# Designing a three-helix minibinder against a bacterial TolB family protein

The target is a TolB family protein from Bacteria, shown here as a sequence that may be only one domain of it. The binder is a 92-residue minibinder. Every structure and every outcome below came from a structure prediction model, not from an experiment.

Target sequence: THGGTNLHWAANNKIIFLSYEDGWPHLYAVDASGGKPVLLTPGNYMAEHIQLSTDKNWLCFSANTGNDKLDIERRHIVRVAVDKPGIDIITPGNGIEFTPVITGDGTAIAYFSATTARPPVLAVTQLNSGSRKID

Starting design: SEEEARALVEFLRSKLQEMKRLVEEFEERARGLPGAKIIAKVILEDIYRFRRRLRRAIRSYDIEELRELKREAIELYREFKEFIREFFRRLS

Co-folded model of the target and the binder:
Amino acid sequence: THGGTNLHWAANNKIIFLSYEDGWPHLYAVDASGGKPVLLTPGNYMAEHIQLSTDKNWLCFSANTGNDKLDIERRHIVRVAVDKPGIDIITPGNGIEFTPVITGDGTAIAYFSATTARPPVLAVTQLNSGSRKID
Amino acid sequence: SEEEARALVEFLRSKLQEMKRLVEEFEERARGLPGAKIIAKVILEDIYRFRRRLRRAIRSYDIEELRELKREAIELYREFKEFIREFFRRLS
């Protein structure tokens, strides 16, 4: 497992689920009344530690996004809208970020931040400003 | 310790059986309803992946993984129950 549940009741009458159907643990959306699931997270990465936002319109997760060889092995915090495929990388760059938790008011994401030279510390990123605070 | 590992494995096997019964009950109650097949499939796939992790942890004598699996199993079972409860609430 990847921590947390692999099933979510999301906004707009959607069920979001994690599946290995395309060879990776990826997120799909399907209308709760039936129909064909839509792949939300195409690409060569694993989605882990999935959490639905407070307003249920998006999910955040950690992923080993594959922009280069090092990023294939690193984890970054990303999000995806429940109604639109494609990820938004919240923590781009050379760091390692994992275990995201959306704050109770939905305005920020807390996570562990590490580098190859520094052990993990708690960090917080504000979603509407993009600013990052590291403890 | 060997005693702690044995207790963890017994707990986890019992929890897996509880999860399997939960899915079986869901499949029976939700027969023919929209979305039920996908929900059952996802839950079963999670249960089987969890079982594979358990078997690997037993084989490798990985007590830290067994402790992690215990935490995950408790949470996973609770979340499956809540998801299913909401499914039936939405029908009424």

In the starting pose, helices 2 and 3 of the binder did nearly all the work. From helix 2, the binder's I38, I39, V42 and I43 covered a greasy patch made by the target's L7, I15, F17 and V30. Further along, the binder's D46 hydrogen-bonded to the target's N6, and its R49 lay against the target's Y20. From helix 3, the binder's F83 sat among the target's L7, H8, W9 and I15, and its backbone hydrogen-bonded to W9. The binder's E86, F87 and R90 also leaned on W9, while its E79 met the target's T5. Just before helix 2, the binder's P34 touched the target's S33.

Each variant below is compared with the parent, meaning the best design so far.

## 1. D to L at position 46, R to L at position 53

This variant put leucine at both helix 2 positions, and it was predicted to be strongly deleterious. The parent's D46 hydrogen-bonded to the target's N6, while R53 made only slight contact with the target's T1. With both edits in place, the model no longer gave a pose that could be trusted, so no new contacts can be read. A likely reason is that leucine cannot replace aspartate's hydrogen bond to a polar asparagine, though the R53 edit came along too. The parent was kept.

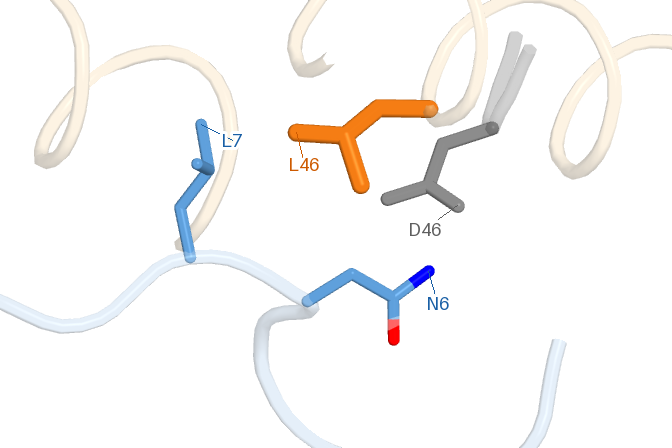
Close-up of D to L at position 46, with the variant laid onto the parent's pose; the old side chain is gray, the new one orange, and the target's N6 and L7 blue. Here and below, any dashes link polar atoms that lie close in one sampled model; the text goes by what most predictions agree on, which may be fewer bonds.

## 2. D to E at position 46, E to Q at position 72

Glutamate replaced aspartate in helix 2 and glutamine replaced glutamate in helix 3; the prediction was neutral. E46 gave up the contact with the target's N6 and only skimmed T5. At position 72, a faint touch on the target's T1 disappeared. Keeping the negative charge at position 46 may have helped the variant hold level despite the lost hydrogen bond. The parent stayed in place.

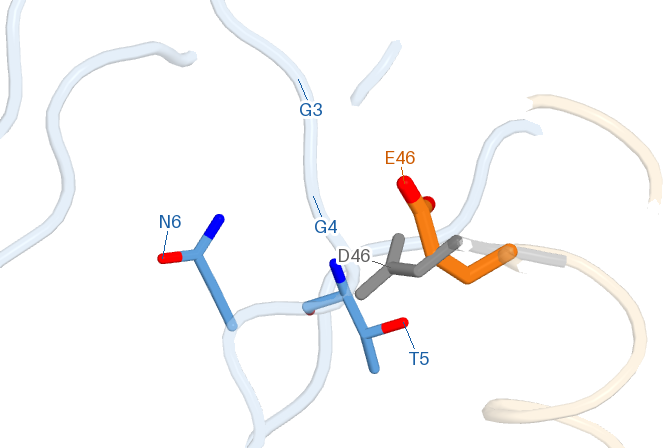
Close-up of D to E at position 46, with the target's G3, G4, T5 and N6.

## 3. D to N at position 46, L to N at position 76

With asparagine at both positions, one in helix 2 and one in helix 3, the variant was predicted to be neutral. N46 lost the hydrogen bond to the target's N6 and made only light contact with G4 and T5. N76, however, settled against T5, which the parent's L76 had not reached, and the binder's unedited F80 did the same. These new contacts may have offset the loss, since a polar side chain suits a threonine in an exposed loop. The parent did not change.

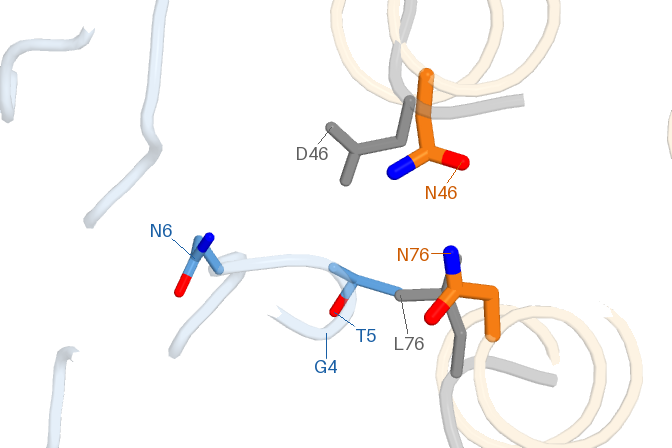
Close-up of D to N at position 46 and L to N at position 76, with the target's G4, T5 and N6.

## 4. V to N at position 42, R to E at position 53

Here helix 2 received an asparagine in its greasy stretch and a glutamate further along, for a predicted effect that was neutral. N42 still rested on the target's L7 and F17, as V42 had. E53 remained at the edge, brushing T1 and H2. Elsewhere, the binder's D46 switched its hydrogen bond from the target's N6 to T5, L76 gained contact with G4 and T5, and R49 came away from Y20. Asparagine is close to valine in size, which may be why the contacts at position 42 survived. The parent was retained.

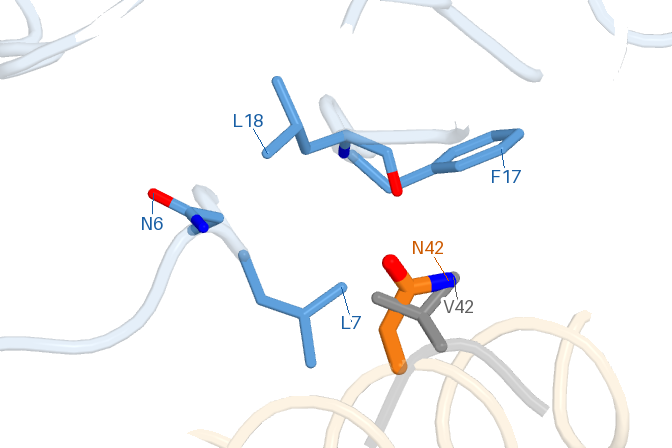
Close-up of V to N at position 42, with the target's N6, L7, F17 and L18.

## 5. V to A at position 42, F to L at position 80

Both edits, one in helix 2 and one in helix 3, reduced side-chain size, and together they were predicted to be beneficial. A42 kept the target's F17 but let go of L7. L80 made slight contact with T5, where F80 had made none. The binder's D46 now hydrogen-bonded to T5 instead of N6, and L76 also reached T5, while R49 lost Y20. The smaller side chains may have let the helices settle closer to the T5 loop, but nothing here separates the two edits. This variant became the parent.

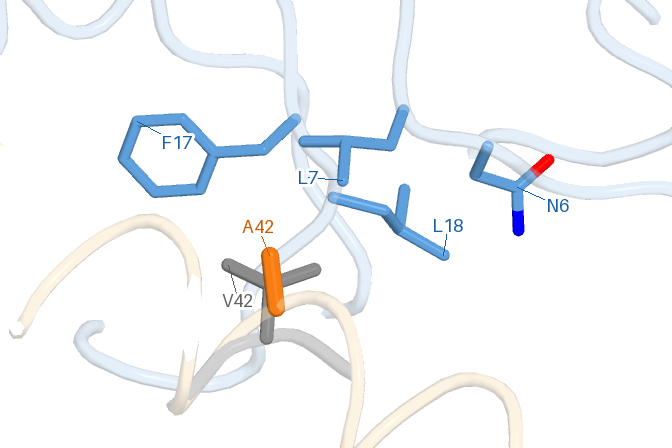
Close-up of V to A at position 42, with the target's N6, L7, F17 and L18.

## 6. F to Q at position 83, F to M at position 87

Two helix 3 phenylalanines were replaced at once, and the variant was predicted to be strongly deleterious. In the parent, F83 filled the space among the target's L7, H8, W9 and I15, with its backbone hydrogen-bonded to W9, and F87 lay on W9 as well. After the edits, no reliable pose remained. Polar glutamine is a poor match for such a greasy, aromatic setting, which probably contributed, although the methionine's share is unknown. The parent carried on unchanged.

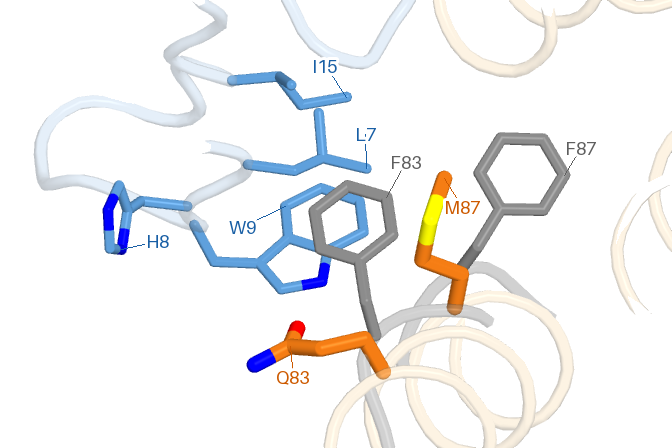
Close-up of F to Q at position 83 and F to M at position 87, with the variant laid onto the parent's pose and the target's L7, H8, W9 and I15.

## 7. K to R at position 70, E to D at position 72

These two conservative edits near the start of helix 3 were predicted to be beneficial. Position 70 had no steady contact with the target before or after. The parent's E72 touched the target's H2 and G3 and hydrogen-bonded to G3's backbone; the shorter D72 kept only the contact with G3. Fewer contacts came with a better prediction, so the contacts do not explain this result. The variant became the new parent.

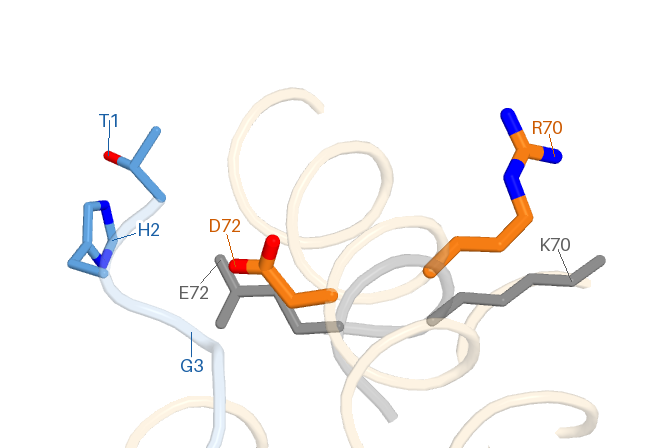
Close-up of E to D at position 72 and K to R at position 70, with the target's T1, H2 and G3.

## 8. E to D at position 45, E to Q at position 86

One glutamate was shortened in helix 2 and another lost its charge in helix 3, a pairing predicted to be deleterious. D45 moved from a light touch on the target's Y20 to equally light touches on L18 and S19. Q86 stayed against W9. Aspartate's shorter reach may account for the shift at position 45, but neither change in contacts clearly explains the drop. The parent was not replaced.

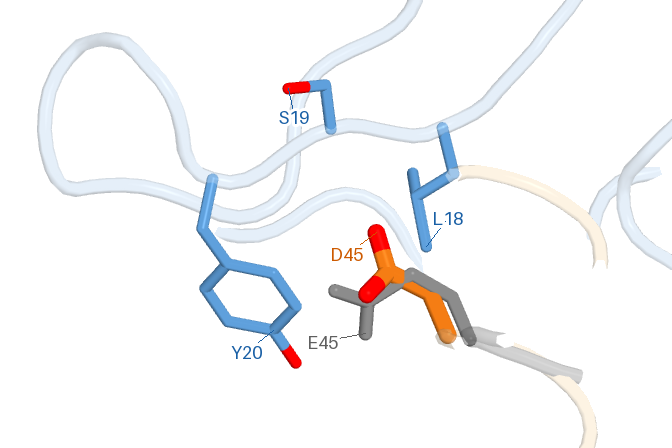
Close-up of E to D at position 45, with the target's L18, S19 and Y20.

## 9. D to H at position 46, E to F at position 86

Histidine in helix 2 and phenylalanine in helix 3 gave a variant predicted to be strongly deleterious. The parent's D46 hydrogen-bonded to the target's T5 and to the backbone of N6, and E86 lay against W9. The variant had no dependable pose. Both edits removed a negative charge, which may matter here, but their effects cannot be separated. The parent stood.

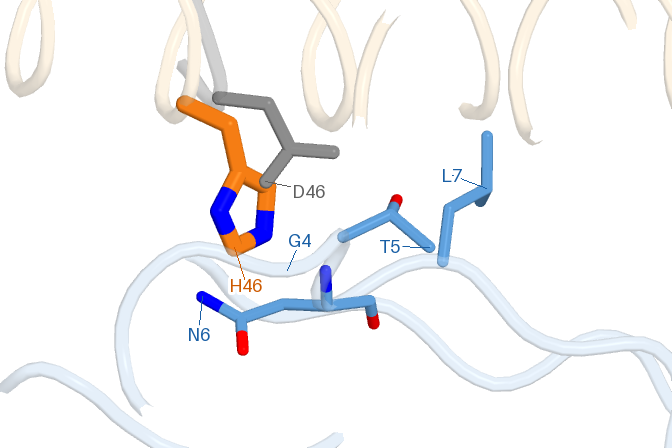
Close-up of D to H at position 46, with the variant laid onto the parent's pose and the target's G4, T5, N6 and L7.

## 10. R to L at position 49, E to D at position 86

Leucine in helix 2, paired with a shorter acid in helix 3, was predicted to be neutral. R49 had hydrogen-bonded to the backbone of the target's G4; L49 instead lay on L18 and Y20. D86 kept its place on W9. Around them, the binder's I38 traded F17 for V30 and G34, and I43 lost L7. A greasy contact with leucine and tyrosine may have made up for the missing hydrogen bond. The parent remained.

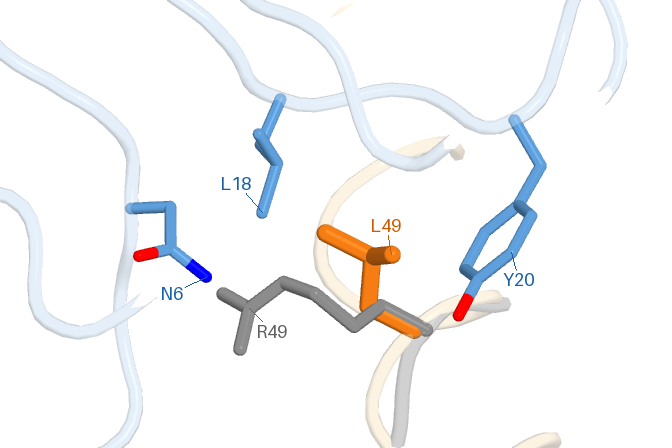
Close-up of R to L at position 49, with the parent binder laid onto the new pose and the target's N6, L18 and Y20.

## 11. E to H at position 79, R to I at position 90

Both edits fell in helix 3, and the variant was predicted to be strongly deleterious. The parent's E79 touched the target's T5 and hydrogen-bonded to its backbone. H79 still touched T5, but its hydrogen bond went to the backbone of L7. I90 kept contact with W9. Meanwhile, the binder's D46 moved from T5 back to N6. Losing the acid at position 79 may have unsettled the grip on T5, though the loss of arginine's charge at position 90 could also have counted. The parent was kept.

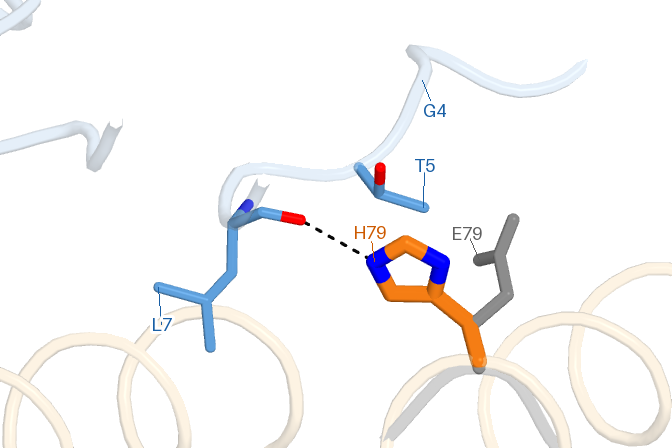
Close-up of E to H at position 79, with the target's G4, T5 and L7.

## 12. D to P at position 46, R to H at position 53

Proline entered the middle of helix 2, with histidine further along, and the result was predicted to be deleterious. P46 still touched the target's T5, but both of D46's hydrogen bonds were gone. H53 lost a faint contact with H2 and G3. The binder's K41 gained a salt bridge with the target's E21, while I43 let go of L7. Proline fits poorly inside a helix and has no side chain that can hydrogen-bond, which probably hurt. The parent was unchanged.

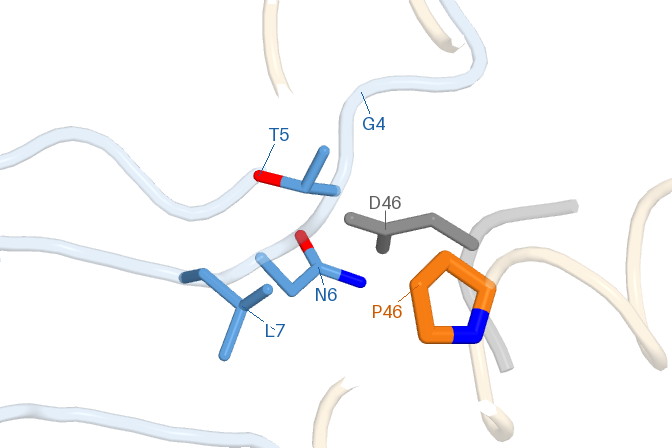
Close-up of D to P at position 46, with the target's G4, T5, N6 and L7.

## 13. E to L at position 45, L to F at position 76

Leucine in helix 2 and phenylalanine in helix 3 were together predicted to be strongly deleterious. L45 brushed the target's Y20 just as E45 had. F76 stayed on T5 and added a backbone-to-backbone hydrogen bond with G3. However, the binder's D46 lost both its hydrogen bond to T5 and its packing there. The bulkier ring may have crowded D46 away from T5, but the edit at position 45 cannot be ruled out. The parent held.

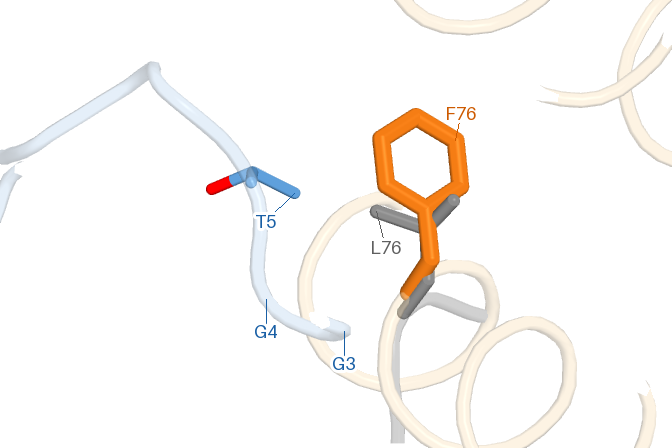
Close-up of L to F at position 76, with the target's G3, G4 and T5.

## 14. F to Y at position 83, E to D at position 86

Tyrosine replaced phenylalanine and aspartate replaced glutamate, both in helix 3, and the variant was predicted to be strongly deleterious. Y83 kept the target's L7 and W9 but lost H8, I15 and the backbone hydrogen bond to W9. D86 still rested on W9. Tyrosine's added hydroxyl is probably unwelcome in this greasy setting. The same edit at position 86 was neutral beside R to L at position 49, which points toward position 83 without proving it. The parent stayed.

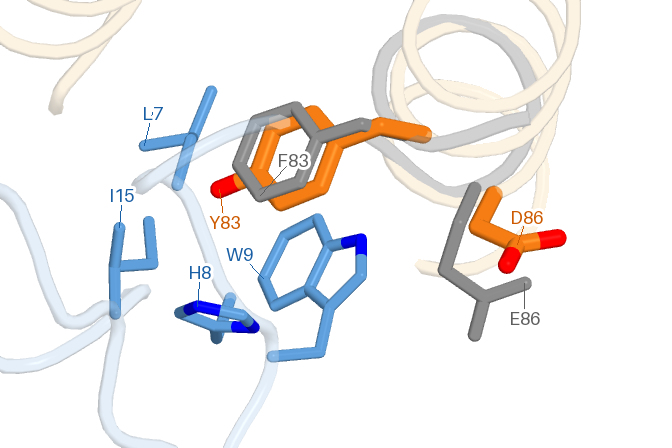
Close-up of F to Y at position 83 and E to D at position 86, with the target's L7, H8, W9 and I15.

## 15. D to R at position 46, E to R at position 86

Two acids became arginines, one in helix 2 and one in helix 3, and the prediction was strongly deleterious. The parent's D46 held the target's T5 and the backbone of N6, and E86 lay on W9. No trustworthy pose was left to show what the arginines did. Reversing the charge at both places probably removed interactions that the acids supported. The parent was not changed.

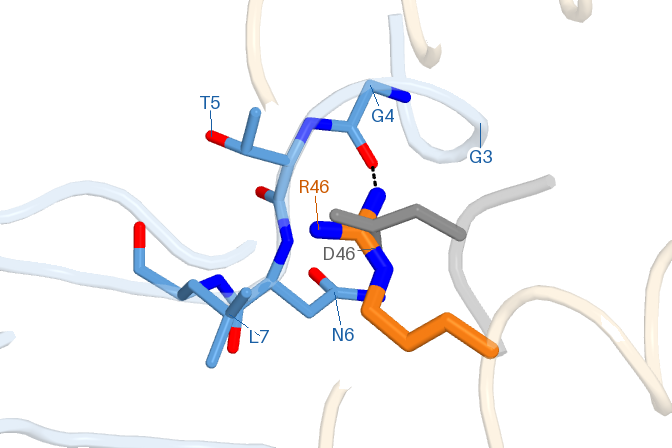
Close-up of D to R at position 46, with the target's G3, G4, T5, N6 and L7.

## 16. D to E at position 46, R to Q at position 49

Two helix 2 edits, a longer acid and an uncharged glutamine, were predicted to be beneficial. E46 kept everything D46 had: the hydrogen bond to the target's T5, the packing there and the hydrogen bond to N6's backbone. Q49 gave up its predecessor's hydrogen bond to G4's backbone and lay on Y20. The binder's P34, I38 and E75 also gained S33, V30 and G3 respectively. Retaining the acid at position 46 probably preserved the hold on this loop, but the gain belongs to the pair. This variant became the parent.

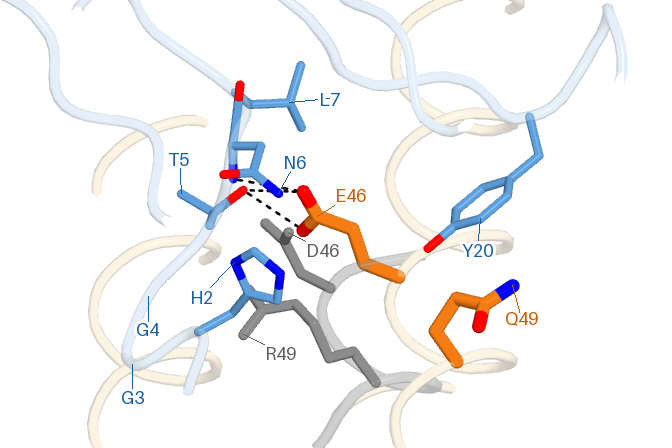
Close-up of D to E at position 46 and R to Q at position 49, with the target's H2, G3, G4, T5, N6, L7 and Y20.

## 17. I to F at position 38, L to V at position 80

An aromatic ring in helix 2 and a smaller side chain in helix 3 were predicted to be neutral. F38 kept the target's F17 and P37 but lost V30. V80 only skimmed T5, where L80 had packed. The binder's A42 also lost F17, and F83 lost I15. Phenylalanine is still greasy, which may explain why the swap was tolerated. The parent remained in place.

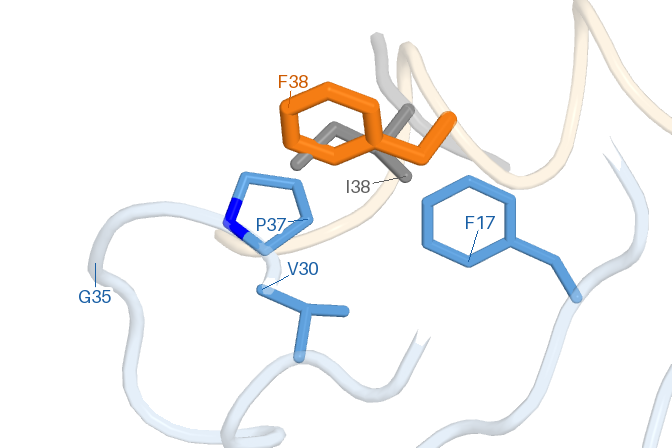
Close-up of I to F at position 38, with the target's F17, V30, G35 and P37.

## 18. E to R at position 75, L to N at position 91

Arginine and asparagine went into helix 3, and the variant was predicted to be neutral. R75 kept the target's G4 but lost G3. Position 91 had no steady contact in either design. Glycines carry no charge or side chain to favor an acid over a base, which may be why the reversal mattered little. The parent was retained.

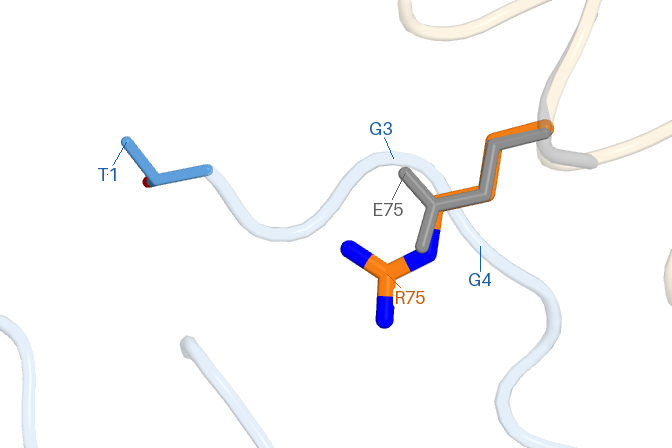
Close-up of E to R at position 75, with the target's T1, G3 and G4.

## The best design

The best design overall was the variant with D to E at position 46 and R to Q at position 49, which also carried the earlier edits at positions 42, 80, 70 and 72. Compared with the starting design, it was predicted to be strongly beneficial, with a confident interface.

Final design: SEEEARALVEFLRSKLQEMKRLVEEFEERARGLPGAKIIAKAILEEIYQFRRRLRRAIRSYDIEELRELRRDAIELYRELKEFIREFFRRLS

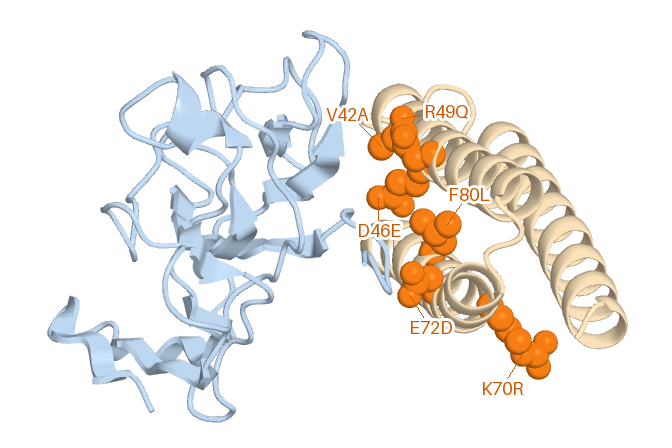
The whole final complex, with the target pale blue, the binder pale orange and the side chains that differ from the starting design shown as orange spheres.

## What this target wants from a binder

The predictions favor a greasy center. Phenylalanine at position 83 should face the target's L7, H8, W9 and I15; both glutamine and tyrosine there fared badly, though each came with another edit. Isoleucines at positions 38, 39 and 43 suit the neighboring patch, and phenylalanine was tolerated at 38. Position 42 accepted a small alanine, and asparagine did no harm.

Around the target's T5 and N6, the predictions favor an acid at position 46. Asparagine was tolerated, whereas leucine, histidine, proline and arginine all appeared in losing pairs. An acid at position 79 also looks worth keeping, and leucine at 76 looks safer than phenylalanine, though each of those lessons rests on one paired variant.

At the edges there is more freedom. Position 49 accepted glutamine or leucine near the target's Y20, and position 75 took either charge near the glycines. At position 86, aspartate and glutamine both kept touching W9, but the outcomes varied with the accompanying edit, so glutamate is the cautious choice. Above all, avoid polar groups at position 83 and the loss of hydrogen bonding at position 46.